The target is 8-oxo-dGTP diphosphatase, or possibly one domain of it: MAVVRDGLVLAAYRPGDDGGWEFPGGKVEPGETDEQAAVREIREELDLEIKVGESLGPGVDISPEYRLHVYLATAVGGDPVLREHSELRWFAAAELDERDWLAPDRPFVRVLRTSL

The starting design is a 93-residue minibinder: LKLRIRAKRKKEKNEAIVAIFLNGRQRAMAMIKNVKDKSDEEIGREIAKKAKNVLSSVKGKEVKVTFRVERKGDKLIVYLKFSSGESVEVIVQ

The two are predicted to dock like this:
């Protein structure tokens, strides 16, 4: 989910050898829509309520089994809390450098750099 | 630019959570791990690094930081001064 507030987009840092910034979210569970999974994951990861908006573009394959989809969302109030990631940061469009992001997220970062 | 930083220790989790605010809005949150194994100076350096990275990103250029630490009982006070002119006092408790 690309959560937007005041012209800034929220990112979470995934540590490790292949670390980088990513959009917060997770896998769709059996019986969930993409929207339901997004609301649940953002609530679980960030303690944040969101309203899900439009897709940022076509999905990106991350493995034979999984495809990444990123949607715009707006925070319904409050500040996110740090639960599962090592860092959270709000980025302006000018601060978005796709090289600092995980490879699957980069097409969506490019969209946001021009649309924020 | 109004910089504020809040830090809170999670003693049970051996962590500290640092929140960075610019002009009254949260701009970042970061975790400092293994705080029981780190000196006051090491904790201060990590806070300084996180804040420097955020300011450098926002300003679009490298910002340098100097810091010092002071302990008063259970409170660690970190004083930060940035080459861009901002200064902030952070109380870690």
């Amino acid at each position: 989910m690309a959560v937007v507030r005041d012209g800034l987009v929220l990112a979470a840092y995934r540590p490790g050898d292949d670390g980088g910034w990513e959009f917060p979210g997770g896998k769709v569970e059996p019986g969930e829509t993409d929207e339901q999974a997004a609301v649940r994951e953002i609530r679980e990861e960030l303690d944040l309520e969101i309203k899900v908006g439009e897709s940022l573009g076509p999905g990106v394959d991350i493995s034979p089994e999984y495809r990444l989809h990123v949607y715009l969302a707006t925070a319904v109030g409050g500040d996110p809390v740090l639960r599962e990631h090592s860092e959270l940061r709000w980025f302006a469009a000018a601060e978005l450098d796709e090289r600092d992001w995980l490879a699957p997220d980069r097409p969506f970062v490019r969209v946001l750099r021009t649309s924020l | 630019l109004k910089l504020r930083i809040r830090a809170k220790r999670k003693k049970e989790k051996n962590e500290a959570i640092v929140a960075i605010f610019l002009n009254g809005r949260q701009r970042a949150m970061a975790m400092i791990k293994n705080v029981k194994d780190k000196s006051d100076e090491e904790i201060g350096r990590e806070i300084a690094k996180k804040a420097k990275n955020v300011l450098s990103s926002v300003k679009g250029k490298e910002v340098k930081v100097t810091f010092r630490v002071e302990r008063k009982g259970d409170k660690l006070i970190v004083y930060l001064k940035f080459s861009s002119g901002e200064s902030v006092e952070v109380i870690v408790q």

The site centres on a target strand running from E87 to F91, with loop residues D79, P80, L82 and S86 on one side and D6, L8 and the helical E95 nearby. The binder lays its third strand along this edge, so that its R27, M29 and M31 form backbone hydrogen bonds with the target's W90, L88 and S86. Salt bridges join binder R25, R27 and K50 to target D6, E95 and E87, respectively. All structures and binding outcomes here are computed, and none has been checked by experiment.

Each mutant is made from, and compared with, the working design, which at first is the starting design. Changes always refer to binder residues.

What does R25H+Q26M+V54I do? On the binder's third strand, R25 pairs with target D6, while Q26 rests against target D79 and P80 and hydrogen bonds to R5 and P80. V54, in the binder's helix, grazes target R89.

Prediction: The mutant is expected to hurt binding and is set aside. H25 hardly reaches D6, and M26 keeps the packing without the hydrogen bonds. I54 leans on R89, while binder A28 loses that contact and M29 loses its packing against target L88. The lost polar contacts or the disturbed strand could be responsible.

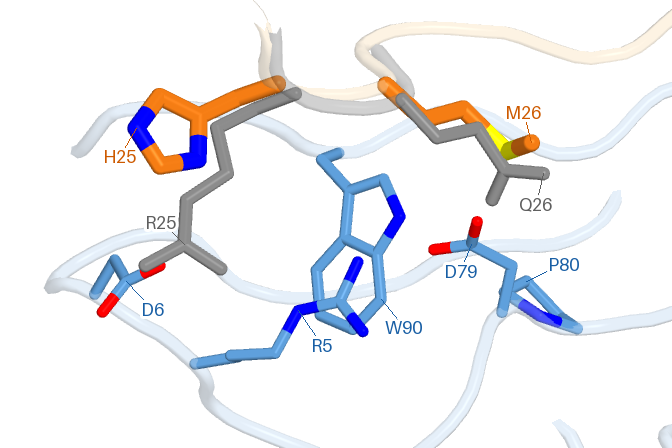
Q26M and R25H near target R5, D6, D79, P80 and W90, with old side chains in gray, new ones in orange and target residues in blue. These views use one predicted model apiece and draw its polar contacts as dashes; the text follows the consensus of the predictions, so the two can differ.

How does Q26G+M31H fare? Q26 lies against the target's D79 and P80, and M31, farther along the strand, shares a backbone hydrogen bond with target S86.

Prediction: This pair is expected to hurt badly, and no reliable bound arrangement emerges. Glycine offers no side chain for packing and makes a strand more flexible, which may matter, although H31 could share the blame.

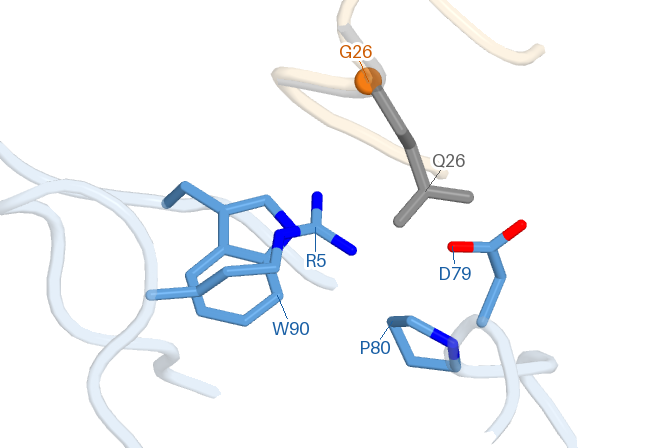
Q26G beside target R5, D79, P80 and W90.

What about F21Y+A28M+M29I? F21, on the binder's second strand, brushes target D79. A28 sits against target R89, and M29 contacts target V81, L82 and L88 while pairing with the L88 backbone.

Prediction: These changes are expected to help, and the mutant becomes the working design. Y21 makes no lasting target contact, M28 stays against R89, and I29 retains L82, L88 and the backbone bond. Binder I17 now meets target L82, M31 settles against S86, and S57 hydrogen bonds to R89, though Q26 loses its hydrogen bonds. Isoleucine favors strands and may steady the paired edge, but its effect is not isolated.

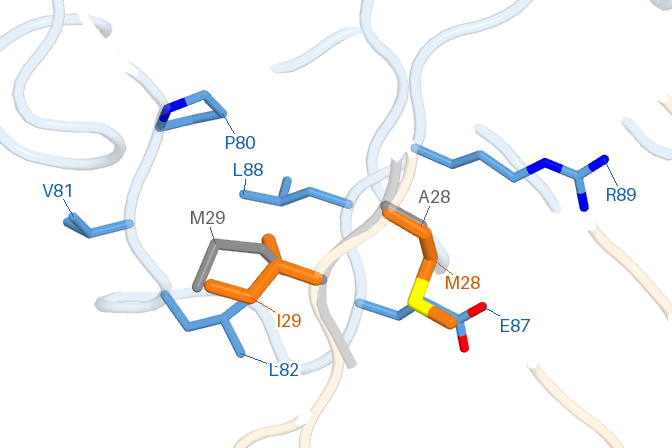
M29I and A28M among target P80, V81, L82, E87, L88 and R89.

What follows from K33N+V58P? Strand residue K33 has only glancing contact with target S86, as does helix residue V58 with target E95.

Prediction: The pair is expected to hurt, so it is dropped. N33 has no persistent partner, and P58 only skims target A94 and E95. The contacts explain little, though proline may strain the binder's helix.

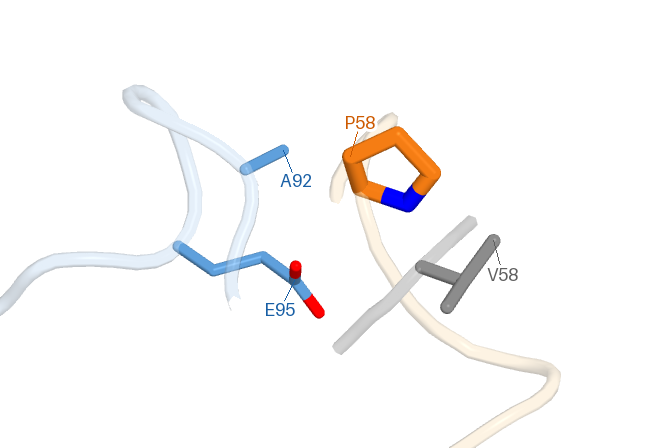
V58P near target A92 and E95.

How does Q26M+M28S compare? In the working design, Q26 rests on target D79 and M28 on target R89.

Prediction: This mutant is expected to help and takes over as the working design. M26 covers both D79 and P80, and S28 hydrogen bonds to the backbone of target L88. Methionine plausibly suits the nonpolar proline ring, while serine adds a short polar link beside the paired strands. Q26M also appeared in the first, unfavorable mutant, so the accompanying residues evidently matter.

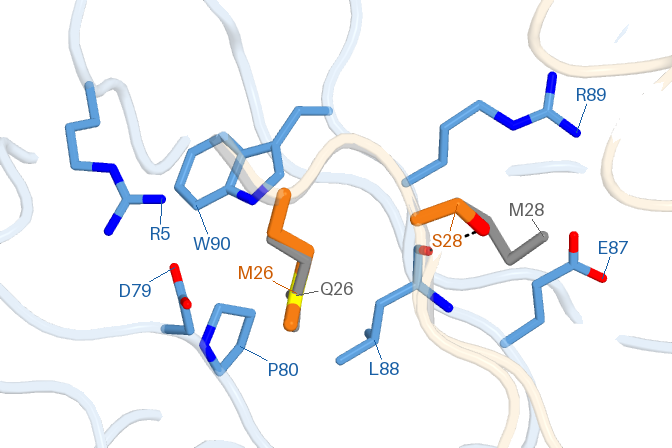
Q26M and M28S with target R5, D79, P80, E87, L88, R89 and W90.

What happens with I5M+V88A? These residues belong to the binder's first and sixth strands, and neither is in regular contact with the target.

Prediction: The changes are expected to help, and both join the working design. M5 and A88 also stay clear of the target, so contacts do not explain the gain. An effect on the binder's own fold is possible.

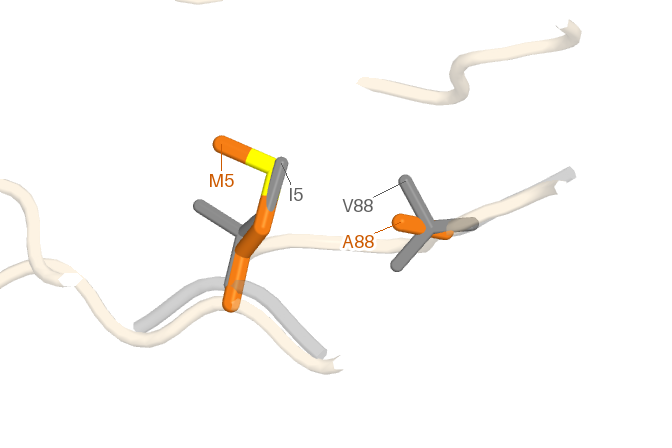
I5M and V88A, with no target residue close enough to be drawn.

What does M26A+S28K do? M26 covers target D79 and P80, and S28 hydrogen bonds to the target's L88 backbone.

Prediction: The combination is expected to hurt severely, leaving no dependable model of the complex. Alanine is probably too short to cover P80, and lysine replaces a small hydroxyl with a positive charge near target R89.

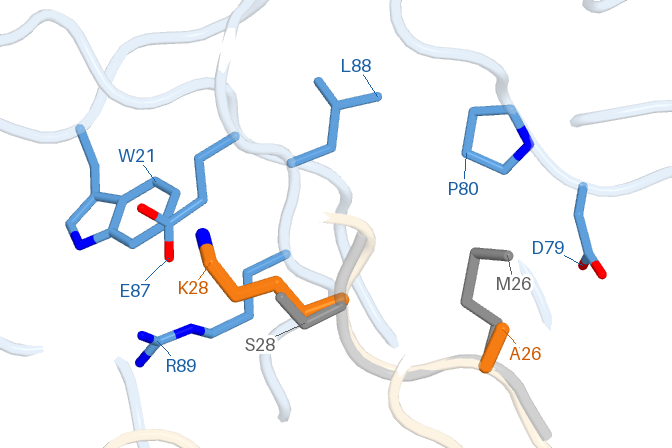
M26A and S28K laid onto the working design's pose, near target D79, P80, E87, L88 and R89.

And S28P+I29K? Both S28 and I29 hydrogen bond to the backbone of target L88, and the I29 side chain nestles against target L82 and L88.

Prediction: This mutant too is expected to hurt greatly, and its placement on the target is uncertain. Proline lacks a backbone NH and tends to disrupt strands, while lysine would bring a charge to a pair of leucines. Either could be enough.

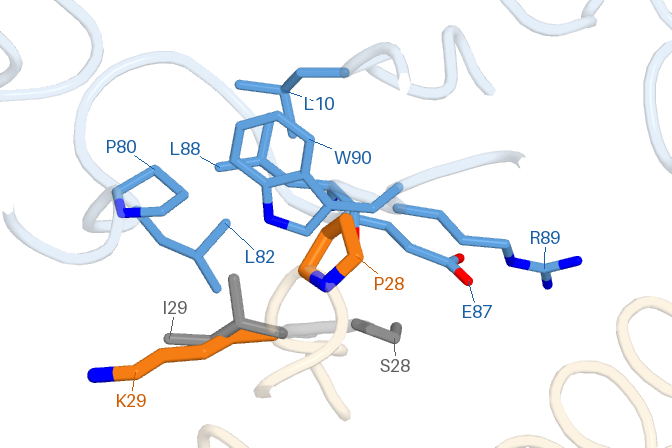
I29K and S28P laid onto the working design's pose, near target P80, L82, E87, L88, R89 and W90.

How does M26V+S57V fare? M26 lies over target D79 and P80. S57, in the binder's helix, now touches target E95 and hydrogen bonds to it.

Prediction: The pair is expected to hurt considerably. V26 only grazes target D79 and W90, and V57 contacts F91 and E95 without a hydrogen bond. Binder S28 switches from target L88 to E87, I29 trades its L88 packing for P80, and I17 leaves L82. The pattern suggests that the strand has shifted into a poorer fit.

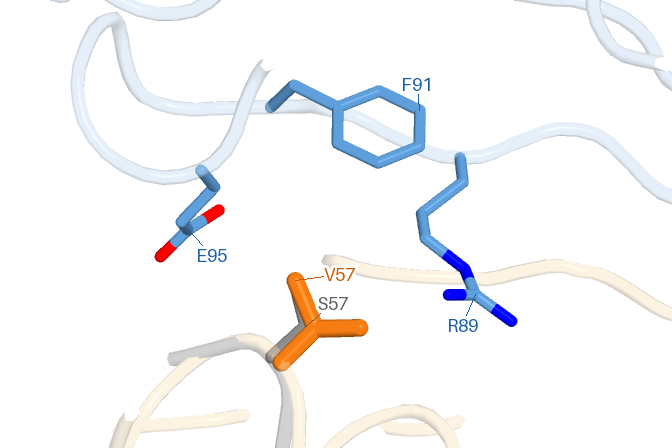
S57V beside target R89, F91 and E95.

What comes of A30L+V54H? A30 sits against target E87, and V54 lies just within reach of target R89.

Prediction: These changes are expected to hurt a great deal. L30 still meets E87 and H54 presses on R89, but binder S28 loses its bond to the target's L88 backbone and rests on R89 instead. The larger side chains may crowd the interface, and a new backbone bond from binder V58 to target E95 does not compensate.

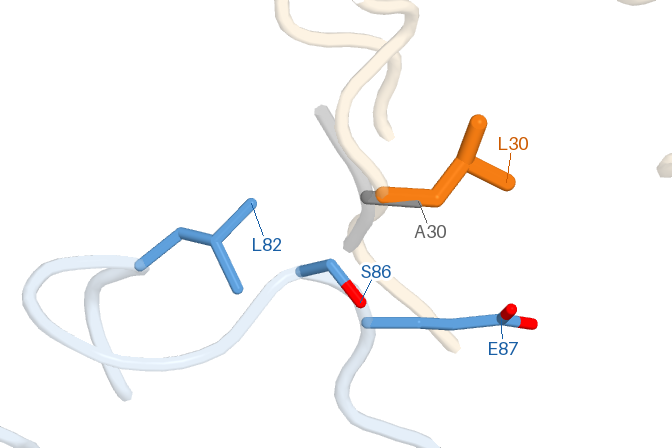
A30L near target L82, S86 and E87.

What about S28R+V54I+S57E? S28 bonds to the target's L88 backbone, V54 brushes target R89, and S57 bonds to target E95.

Prediction: The trio is expected to hurt heavily, and no trustworthy binding position is found. Charge repulsion is a plausible cause, since R28 would sit near target R89 and E57 near target E95. The part played by I54 is unclear.

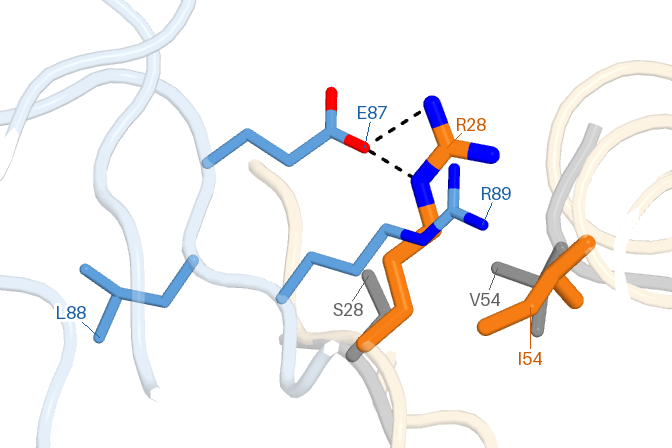
S28R and V54I with target E87, L88 and R89.

What does R25H+R27K do? R25 forms a salt bridge with target D6. R27 touches target L8, hydrogen bonds to the W90 backbone and forms a salt bridge with E95.

Prediction: Binding is expected to stay about the same, and the working design is retained. H25 loses steady contact with the target. K27 keeps the W90 bonds and the E95 salt bridge, and rests on W90 in place of L8. This suggests that lysine can stand in at position 27 and that the D6 salt bridge is dispensable here.

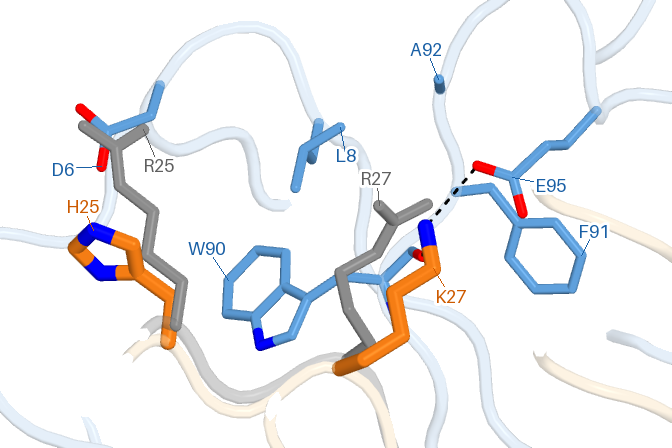
R27K and R25H near target D6, L8, W90, F91, A92 and E95.

How does I29P+A30Y compare? I29 lies against target L82 and L88 and pairs with the L88 backbone, while A30 meets target E87.

Prediction: The mutant is expected to hurt sharply, with no convincing docked structure. Proline cannot donate a backbone hydrogen bond and probably breaks the strand pairing. Tyrosine may also be too bulky beside E87.

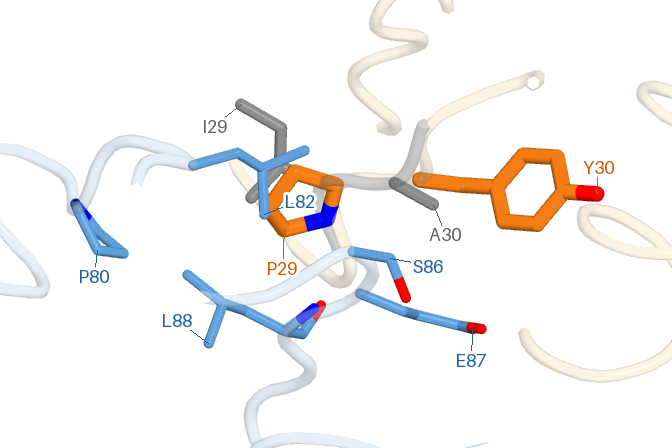
I29P and A30Y laid onto the working design's pose, near target P80, L82, S86, E87 and L88.

What happens with Y21F+K33R+S57K? Y21 and K33 at most skim target D79 and S86, respectively, and S57 hydrogen bonds to target E95.

Prediction: Together they are expected to hurt substantially. F21 and R33 remain marginal. K57 contacts target F91 and E95, bonds to the E95 backbone and forms a salt bridge with D100, but binder K50 loses its salt bridge with target E87. Accommodating the long lysine may displace the helix, so new contacts need not mean a better interface.

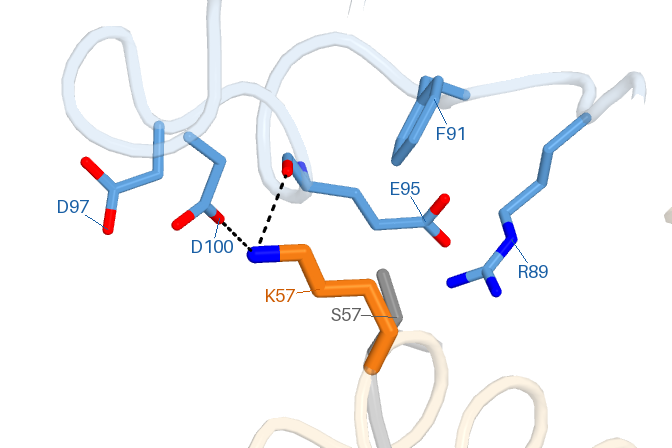
S57K among target R89, F91, E95, D97 and D100.

And I29W+S57Y? I29 fits against the target's L82 and L88, and S57 against its E95.

Prediction: This pair is expected to hurt badly, and the complex cannot be modelled with confidence. Both changes put large aromatic rings where smaller side chains sat close to the target, so crowding is a likely reason.

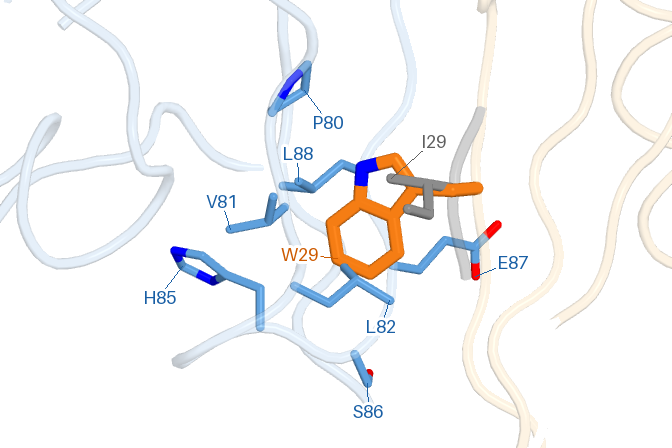
I29W laid onto the working design's pose, near target P80, V81, L82, H85, S86, E87 and L88.

What follows from Y21N+I29F? Y21 is at the fringe of the interface by target D79, whereas I29 is at its centre, on target L82 and L88.

Prediction: The changes are expected to hurt markedly, with the binder's position left unresolved. Phenylalanine is nonpolar, but its rigid ring may not fit where methionine and isoleucine do. Asparagine could also weaken the binder's second strand.

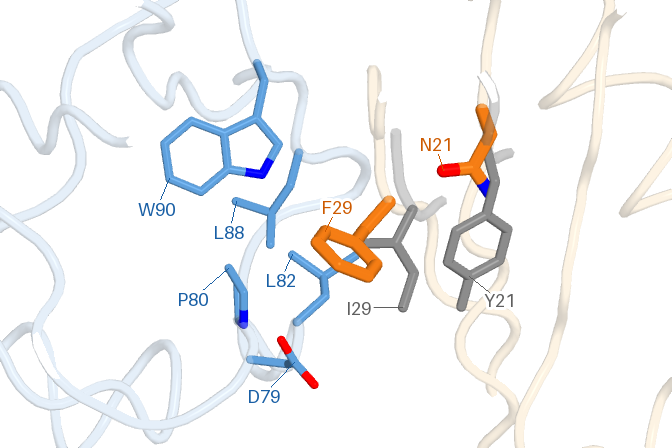
I29F and Y21N with target D79, P80, L82, L88 and W90.

How does M26H+S28D+I29R fare? M26 covers target D79 and P80, S28 bonds to the target's L88 backbone, and I29 contacts both L82 and L88.

Prediction: This mutant is expected to hurt severely and yields no credible bound structure. Two nonpolar contact residues become polar or charged, and aspartate may be repelled by target E87. Their separate effects cannot be told apart.

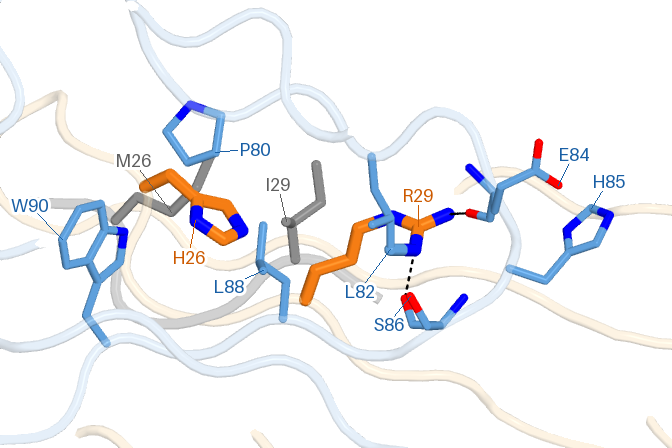
I29R and M26H near target P80, L82, E84, H85, S86, L88 and W90.

What about M26F+M31D? M26 rests on target D79 and P80, while M31 lies against target S86 and pairs with its backbone.

Prediction: The pair is expected to hurt greatly, and no reliable placement results. Phenylalanine may lack the flexibility to follow the target's loop, and aspartate is a poor strand former that would add negative charge near target E87.

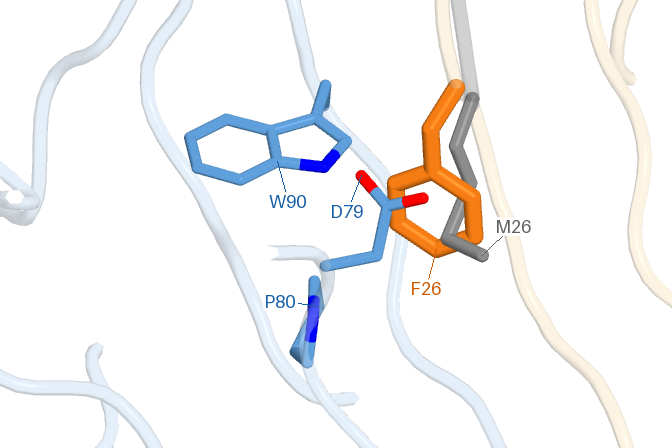
M26F laid onto the working design's pose, beside target D79, P80 and W90.

What does I17E+M26E+I29Q do? I17 and I29 both contact target L82, I29 also engages target L88, and M26 covers target D79 and P80.

Prediction: These changes are expected to hurt by a wide margin. E17 hardly touches L82, and E26 only brushes P80 and W90, perhaps repelled by D79. Q29 keeps L82 and the L88 backbone bond and adds a hydrogen bond to the P80 backbone, but loses its packing against L88. Binder M31 moves from target S86 to L82. The extra hydrogen bond apparently cannot make up for the lost nonpolar cover.

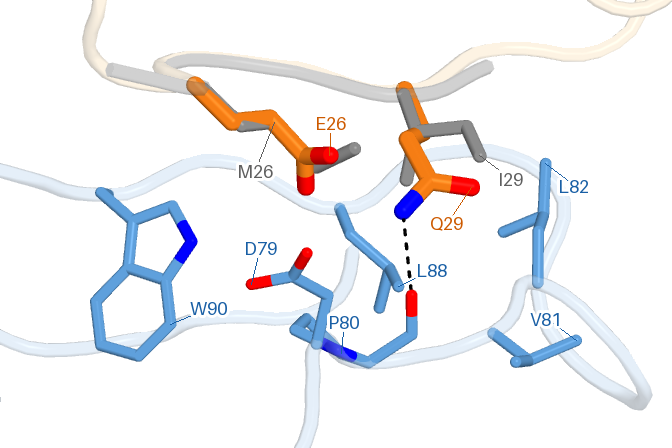
I29Q and M26E among target D79, P80, V81, L82, L88 and W90.

The best design overall is the working design reached with I5M+V88A, which differs from the start by I5M+F21Y+Q26M+A28S+M29I+V88A. It has a confidently modelled interface and is predicted to bind far better than the starting design.

Its sequence is: LKLRMRAKRKKEKNEAIVAIYLNGRMRSIAMIKNVKDKSDEEIGREIAKKAKNVLSSVKGKEVKVTFRVERKGDKLIVYLKFSSGESAEVIVQ

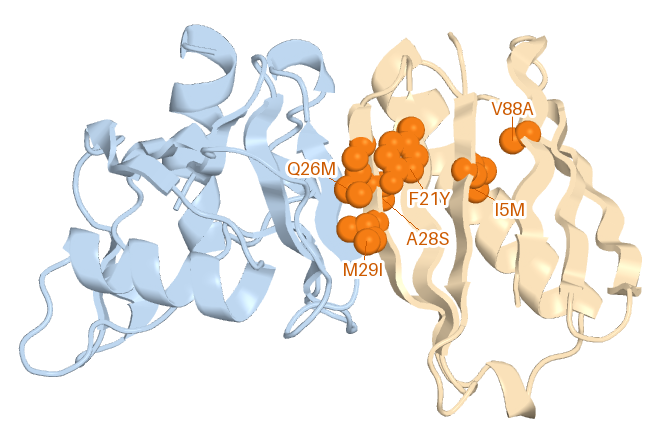
The whole final complex, with the target in pale blue, the binder in pale orange and side chains that differ from the start as orange spheres.

For this target, the predictions favor a binder strand whose positions 27, 29 and 31 pair with the backbone of target W90, L88 and S86. They favor nonpolar side chains of moderate size toward the target's loop: methionine at 26 over D79 and P80, isoleucine at 29 against L82 and L88, isoleucine at 17 against L82, and methionine at 31 beside S86. Small residues suit the closest approaches, with serine at 28 bonding to the target's L88 backbone, alanine at 30 beside E87, and serine at 57 bonding to E95. Arginine or lysine at 27 pairs with target E95, and lysine at 50 with E87, while the salt bridge from 25 to target D6 appears less important.

Because the changes came in groups, the cautions rest on patterns across mutants. The predictions disfavor proline or glycine in the pairing strand, aromatic or polar residues at 29, replacement of methionine at 26, charged residues at 28, and larger side chains at 30 or 57.